User: The target is a flavodoxin-like domain-containing protein from the TACK group.

Target sequence: MDAAISSSRQALESRALRKVLVVYYSRTGTTKKVAETIAQALGCDVEEVIDTKDRSGLIGWLRSGRDAASRKLTTIEKTKNRPETYDVVVIGTPVWNGKASTPIMTYVSQYKDLFKEVAFFCTHDGSGEGALRDLETLCGKKPLATLALRRKQEVATGEYVGKAKRFASKVAG

Starting nanobody, numbered sequentially: QLQLVESGGGLVQAGGSMRLSCAASRNDNIASTGWHRQAPGKQRELVAKIFIGGPIYADSVKGRFTISRDNTKNTVYLQMNSLKVEDTAVYYCAAHDLKYLKDYWGQGTQVTVSS

Computed backbone of the complex, before any changes:
């Protein structure tokens, strides 16, 4: 009994020891809502990527699409967390012009060589496929899990929560 | 499309110093340039890289190695001080091109640290 319990406990404890960081960028709060739900489910640290460029309003929306289409880099504020100290880095991005957002591409370009395992989620109005492909290509790693959510149909309605929890479960192992 | 030319490797005594250079054929759309190394029987690992947000170093080289950039020459330097035998490896310059989502690698230069 004691040996069998100890072995099962060691297996459980090993699986439960994954240290996770959720890193996201959010222009209007949609991606933030999803990131917070995932982080709460995991009980993990969160990093908001802060873009120094003004992305507000209609002009900001148009600039964001153009920057993503041209794969332009931006300047981001100094991050608070060292990604190399985590077992899994979860990257969350809105989709801009079919691609991952410029602030997230900047963050990932900066730190990708220090990531161990990764997982990706995105919020979109049409398709998340391009953004998820960009992140996988840039990281050079297959993600543990991916999640693509429709902004209006799933996030704004709250219907995303079950999917976000299943995604978090895959990240946790 | 992007060419990286490394120079500066060779043999050095433990405790010594060495400077590696990596000249790039262009600098537009390059998110980062840096150095990785691979010792025999080991996986290639990041040593240092420099990008818009500044330099990043592997813990094993912090305080001993300094990466810098000369923007006028499109050249990145790795100053390696207080060299140890475990720093022996092939050192590769690497650059990340965001336009093509592609890493480019130099040919590698051998650094050998003798005791």
């Amino acid at each position: 009994m004691d040996a069998a319990i100890s072995s099962s406990r060691q297996a459980l404890e090993s699986r439960a020891l994954r240290k996770v960081l959720v890193v996201y960028y959010s222009r209007t709060g949609t991606t933030k809502k999803v990131a917070e739900t995932i982080a709460q489910a995991l009980g993990c640290d969160v990093e908001e990527v802060i873009d120094t460029k003004d992305r507000s309003g209609l002009i900001g929306w148009l600039r964001s699409g153009r920057d993503a289409a041209s794969r332009k880099l931006t300047t981001i504020e100094k991050t608070k967390n060292r990604p190399e100290t985590y077992d899994v880095v979860v990257i969350g991005t809105p989709v801009w012009n079919g691609k991952a957002s410029t602030p997230i591409m900047t963050y990932v370009s900066q730190y990708k060589d220090l990531f161990k395992e990764v997982a990706f989620f995105c919020t979109h109005d049409g398709s998340g496929e391009g953004a998820l492909r960009d992140l996988e290509t840039l990281c050079g790693k297959k993600p543990l899990a991916t999640l693509a959510l429709r902004r209006k149909q799933e996030v704004a309605t709250g219907e995303y929560v079950g999917k976000a929890k299943r995604f978090a479960s895959k990240v946790a192992g | 499309q992007l060419q990286l030319v490394e120079s500066g490797g060779g043999l050095v005594q433990a405790g010594g110093s060495m400077r590696l250079s990596c000249a790039a054929s262009r600098n537009d759309n390059i998110a980062s340039t840096g150095w990785h190394r691979q010792a025999p029987g080991k996986q290639r690992e990041l040593v240092a890289k420099i990008f818009i947000g500044g330099p990043i170093y592997a813990d094993s080289v912090k305080g001993r190695f300094t990466i810098s950039r000369d923007n006028t020459k499109n050249t990145v330097y790795l100053q390696m001080n207080s060299l140890k035998v475990e720093d022996t490896a092939v050192y590769y310059c690497a650059a990340h091109d965001l336009k093509y989502l592609k890493d480019y690698w130099g040919q590698g230069t051998q650094v050998t640290v003798s005791s």

None of these binders has been made or tested, so all structures and binding effects are predictions.

If the nanobody's Gly53 were changed to Leu, would binding suffer?

Model: Yes, predicted binding suffers. Gly53, in CDR2, has no stable contact with the target. The variant cannot be placed reliably, so contacts don't explain the loss.

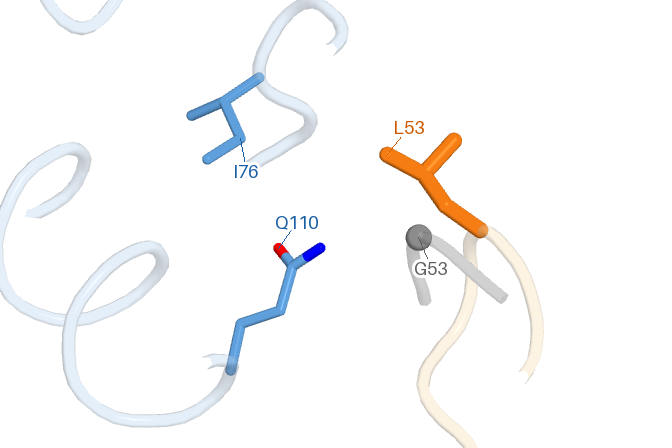
Gly53 to Leu, overlaid on the starting pose, with the old residue gray, the new one orange, and target Ile76 and Gln110 blue. The close-ups each come from a single predicted structure, whose polar contacts are dashed; the text counts only contacts that most of the models share.

User: Assess whether Ala31 to Ile with Ile56 to Ser damages binding.

Model: It does; modelled binding weakens. Ala31 in CDR1 only grazes target Leu73 and Ser109, while Ile56 in CDR2 rests against target Gln110, Tyr111 and Leu114. A small, polar serine may give up that packing, but the new pose is uncertain and either mutation could be responsible.

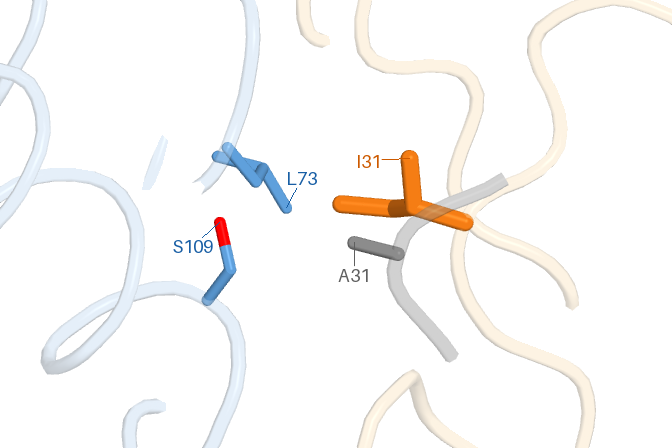
Ala31 to Ile, beside target Leu73 and Ser109.

User: Does Phe51 to Met with Leu98 to Glu improve complementarity at the interface?

Model: No, predicted binding worsens. Phe51 in CDR2 lies against target Gln110, and Leu98 in CDR3 against target Leu73. A charged glutamate plausibly makes a poor partner for that leucine, though no dependable pose emerges and the two effects can't be separated.

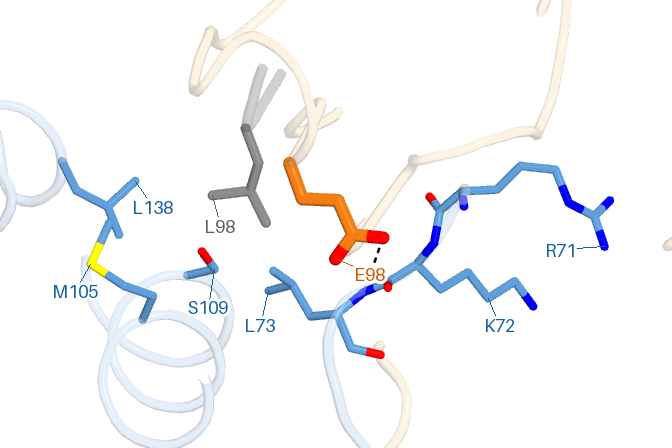
Leu98 to Glu, near target Arg71, Leu73 and Met105.

User: Is Phe51 to Asn with Leu98 to Trp expected to enhance or reduce affinity?

Model: It is expected to reduce it, so the starting design remains the current lead. Asparagine offers target Gln110 less surface, and tryptophan may be too bulky beside target Leu73. Without a trustworthy pose, both explanations are tentative.

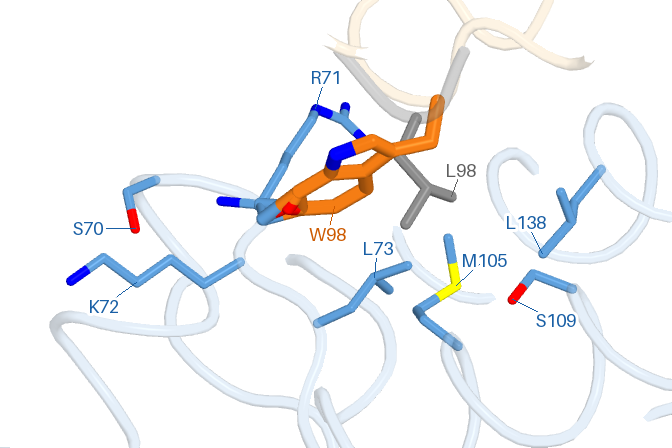
Leu98 to Trp, near target Arg71, Leu73 and Met105.

User: If His96 to Leu and Leu98 to Phe were made together, would binding suffer?

Model: No, predicted binding actually improves greatly, and this variant becomes the current lead. In CDR3, Leu96 keeps histidine's contacts with target Lys112 and Leu138 and adds Ser109. Phe98 reaches beyond target Leu73 to Arg71 and Met105. Nearby, the backbone of binder Lys99 gains a hydrogen bond to target Arg71, and binder Leu101 trades target Thr137 for Met105. Fuller nonpolar packing probably helps, but the credit belongs to the pair.

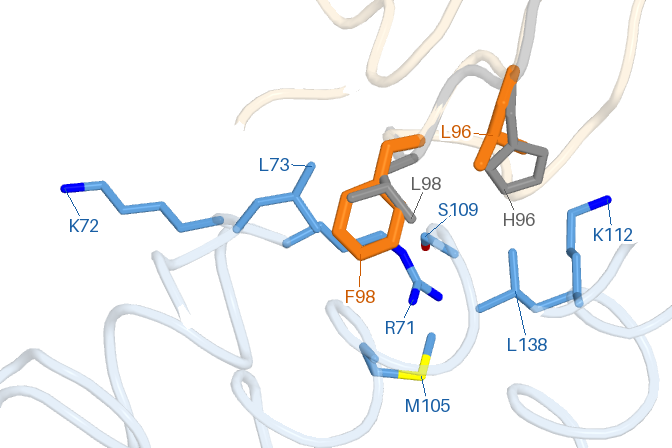
His96 to Leu and Leu98 to Phe, among target Arg71, Leu73, Met105, Lys112 and Leu138.

User: Assess whether Leu96 to Val with Phe98 to Thr damages binding.

Model: It does; computed binding falls sharply. Val96 still meets target Ser109 and Lys112 but misses Leu138, while Thr98 keeps target Leu73 and loses Arg71 and Met105. Binder Leu46 and Phe51 also shed contacts. The shorter side chains seem to leave this patch underfilled.

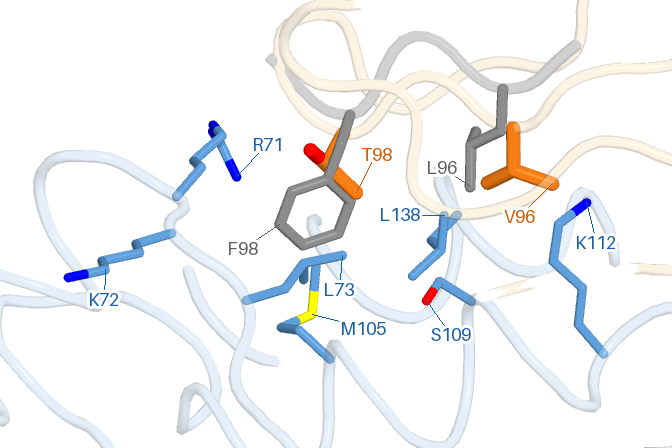
Leu96 to Val and Phe98 to Thr, among target Leu73, Met105, Lys112 and Leu138.

User: Does Ala31 to Ser with Phe51 to Thr improve the fit?

Model: No, predicted binding is essentially unchanged, and the current lead stays. Ser31 settles against target Leu73 and hydrogen-bonds to Ser109. Thr51 touches target Tyr111, giving up the ring's contacts with Leu73, Thr106, Ser109 and Gln110. A gain at one position may offset a loss at the other.

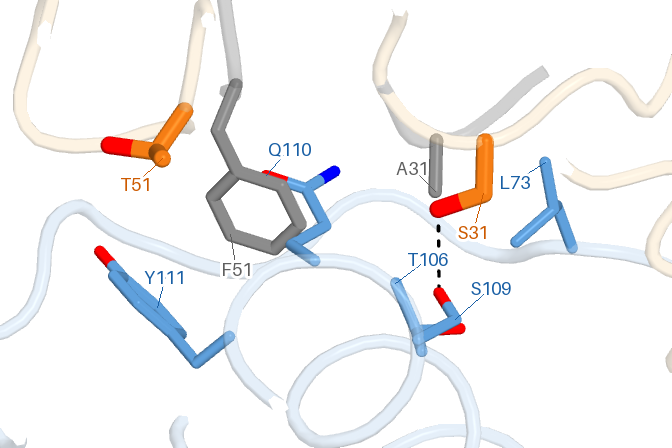
Ala31 to Ser and Phe51 to Thr near target Leu73, Ser109 and Tyr111, with the earlier binder overlaid on the new pose.

User: Is Phe51 to Gln with Phe98 to Tyr expected to enhance or reduce affinity?

Model: It is expected to do neither, so neither mutation is kept. Tyr98 covers target Arg71, Leu73 and Met105 as phenylalanine does, while Gln51 retains only target Gln110. Binder Lys99 loses its backbone hydrogen bond, but binder Ile56 and Leu101 pick up target Tyr111 and Leu138 respectively, which may compensate.

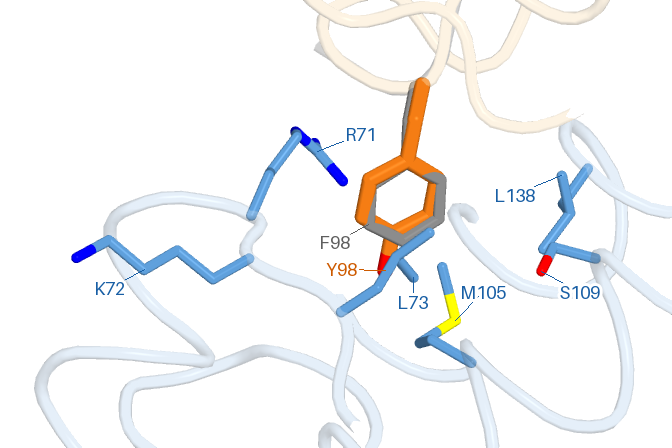
Phe98 to Tyr, near target Arg71, Leu73 and Met105.

User: If Phe98 to Ile were made alone, would binding suffer?

Model: No, modelled binding actually improves, and Ile98 joins the current lead. It holds target Leu73 but loses Arg71 and Met105, while binder Leu101 regains target Thr137. These contacts don't readily explain the gain; perhaps a compact, branched side chain sits more comfortably here than a ring.

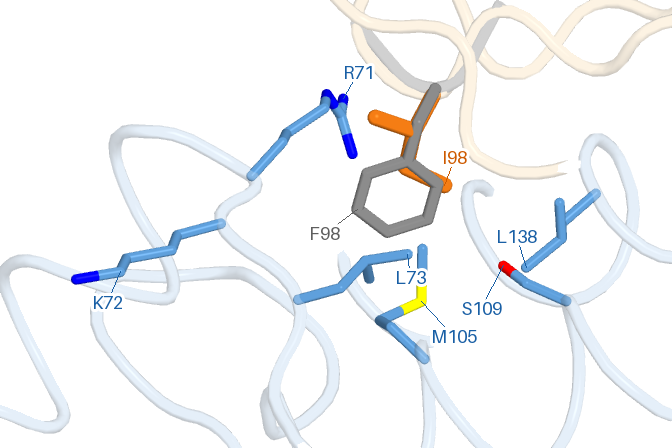
Phe98 to Ile, near target Arg71, Leu73 and Met105.

User: Assess whether Ile52 to Glu with Ile98 to Phe damages binding.

Model: It does; predicted binding declines. In CDR2, Ile52 leans on target Leu73, whereas Glu52 merely brushes target Gln110. Phe98 spreads over target Arg71, Leu73, Met105 and Ser109, yet it undoes the previous favorable mutation and so probably contributes to the loss. Touching more residues need not mean fitting better.

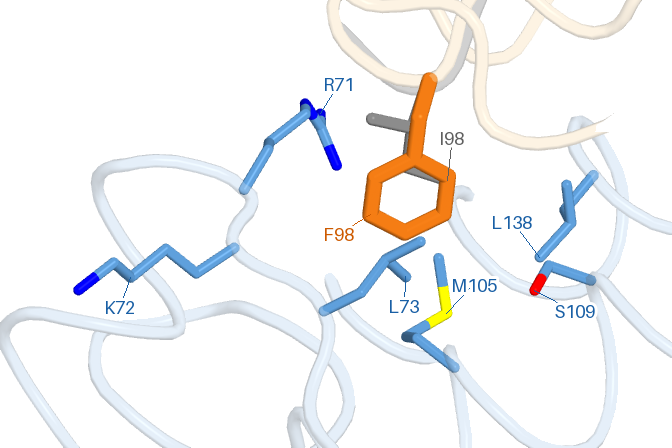
Ile98 to Phe, near target Arg71, Leu73, Met105 and Ser109.

User: Does Leu96 to Val with Leu101 to Tyr improve complementarity?

Model: No, computed binding is far worse. In CDR3, Tyr101 meets the same target residues as leucine: Arg71, Met105, Asp134, Thr137 and Leu138. Val96 keeps target Lys112 but loses Ser109 and Leu138. Both Val96 variants fare badly, suggesting that leucine's reach matters, although each carries a second mutation.

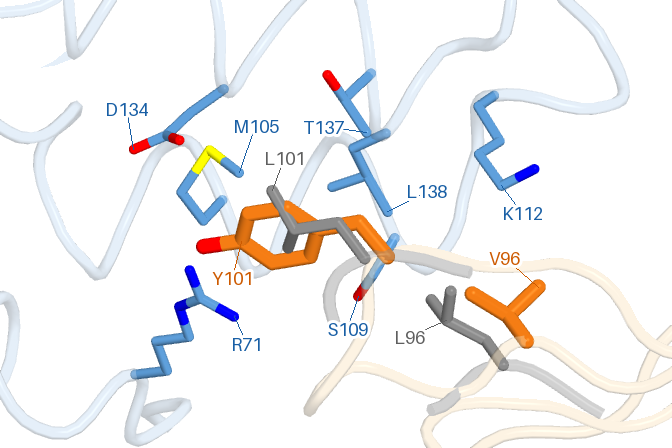
Leu96 to Val and Leu101 to Tyr, among target Met105, Lys112, Asp134 and Leu138.

User: Is Lys49 to Tyr with Asp103 to Glu expected to enhance or reduce affinity?

Model: It is expected to reduce it greatly. Lys49 in CDR2 forms a salt bridge with target Asp113 and hydrogen-bonds to the target backbone at Ser109 and Gln110. Tyrosine keeps only the Gln110 interactions. In CDR3, Glu103 preserves aspartate's salt bridge with target Lys112, so losing the binder's lysine is the likelier cause, though it is not isolated.

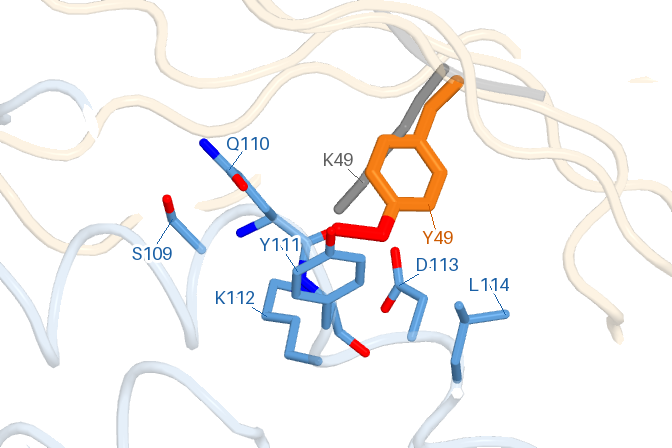
Lys49 to Tyr, beside target Ser109, Gln110 and Asp113.

User: If Ser32 to Thr and Ile52 to Asp were made, would binding suffer?

Model: No, predicted binding improves, and both mutations enter the current lead. In CDR1, Ser32 has no lasting contact, while Thr32 skims target Ser109 and Gln110. Asp52 gives up isoleucine's contact with target Leu73 without finding another, and binder Phe51 loses target Leu73 and Thr106. The contacts leave this gain unexplained.

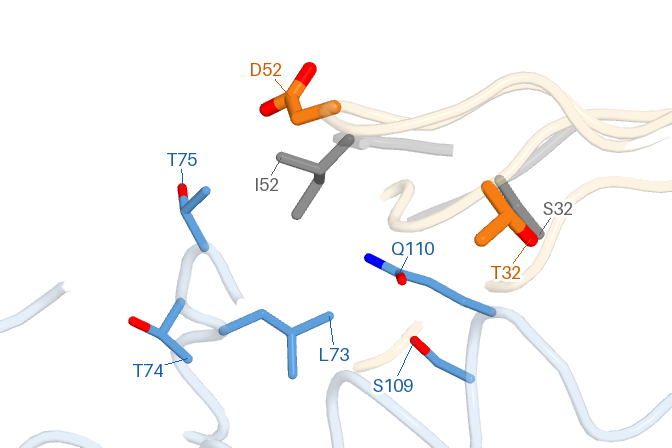
Ser32 to Thr and Ile52 to Asp, near target Leu73, Ser109 and Gln110.

User: Assess whether Ile98 to Leu damages binding.

Model: It does; modelled binding weakens. Both isomers rest on target Leu73, so the contacts don't distinguish them. Isoleucine branches closer to the backbone, which may suit the local shape or steady the loop.

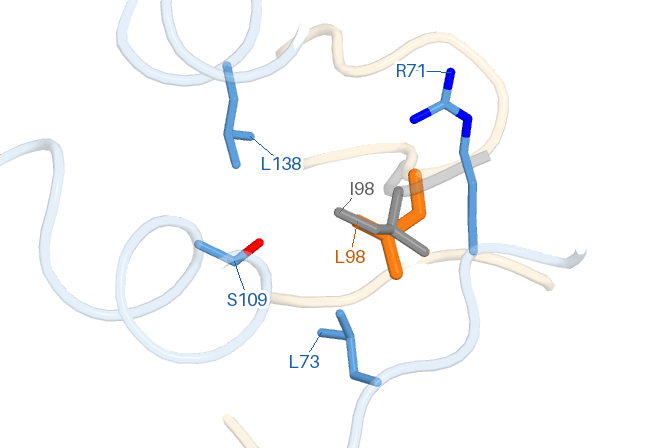
Ile98 to Leu, near target Arg71, Leu73 and Ser109.

User: Does Phe51 to Met with Ile98 to Arg improve the fit?

Model: No, predicted binding worsens. Met51 keeps the contact with target Gln110, but Arg98 leaves target Leu73 for Arg71, and binder Lys49 loses its hydrogen bond to target Gln110. Exchanging a nonpolar partner for one of like charge may be costly, though Met51 could also contribute.

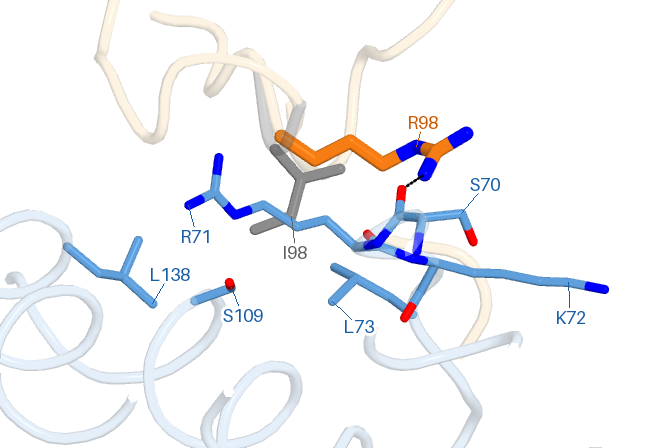
Ile98 to Arg, near target Arg71, Lys72 and Leu73.

User: Is Lys49 to Tyr with Leu101 to Lys expected to enhance or reduce affinity?

Model: It is expected to reduce it severely. Tyr49 removes the charge that pairs with target Asp113, and Lys101 puts a charge where leucine nestles against target Arg71, Met105, Asp134 and Thr137. Either could hurt, but the pose is too uncertain to say which contacts survive.

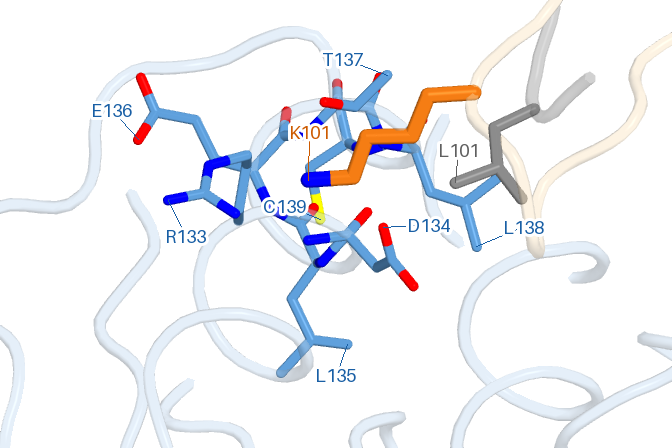
Leu101 to Lys, overlaid on the current lead's pose, near target Asp134, Thr137 and Leu138.

User: Which design comes out best overall?

Model: The variant carrying Ser32 to Thr, Ile52 to Asp, His96 to Leu and Leu98 to Ile. It is predicted to bind far better than the start, with a confidently modelled interface.

Its sequence: QLQLVESGGGLVQAGGSMRLSCAASRNDNIATTGWHRQAPGKQRELVAKIFDGGPIYADSVKGRFTISRDNTKNTVYLQMNSLKVEDTAVYYCAALDIKYLKDYWGQGTQVTVSS

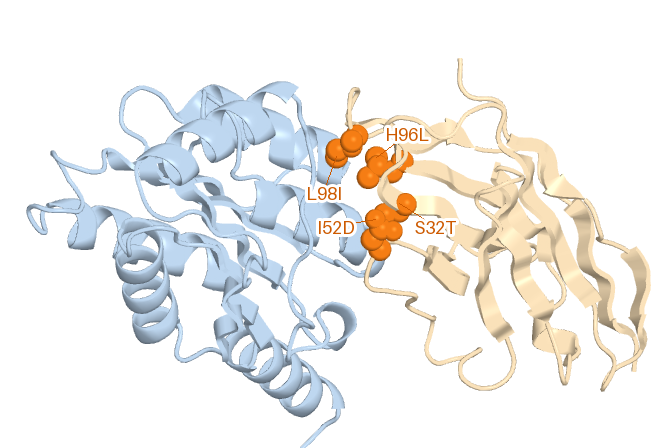
The final complex, with the target pale blue, the binder pale orange and side chains that differ from the start as orange spheres.

User: What does this target want from a binder?

Model: The predictions favor medium-sized aliphatic side chains in CDR3: Leu96 against target Ser109, Lys112 and Leu138, Ile98 on target Leu73, and Leu101 against target Arg71, Met105, Asp134 and Thr137. The clearest evidence is at position 98, where single mutations put isoleucine ahead of both phenylalanine and leucine.

Around that patch, the models pair binder Lys49, Asp103 and Asp59 with target Asp113, Lys112 and Arg82 respectively, while binder Leu46 and Ile56 cover target Leu114. Binder position 51 accepts polar replacements in some combinations, and Thr32 and Asp52 are favored as a pair.

The predictions argue against shortening binder Leu96, replacing Lys49 with tyrosine, putting a charge, threonine or tryptophan at 98, or placing tyrosine or lysine at 101, though all these warnings come from double mutations. Leucine in place of Gly53 is disfavored on its own.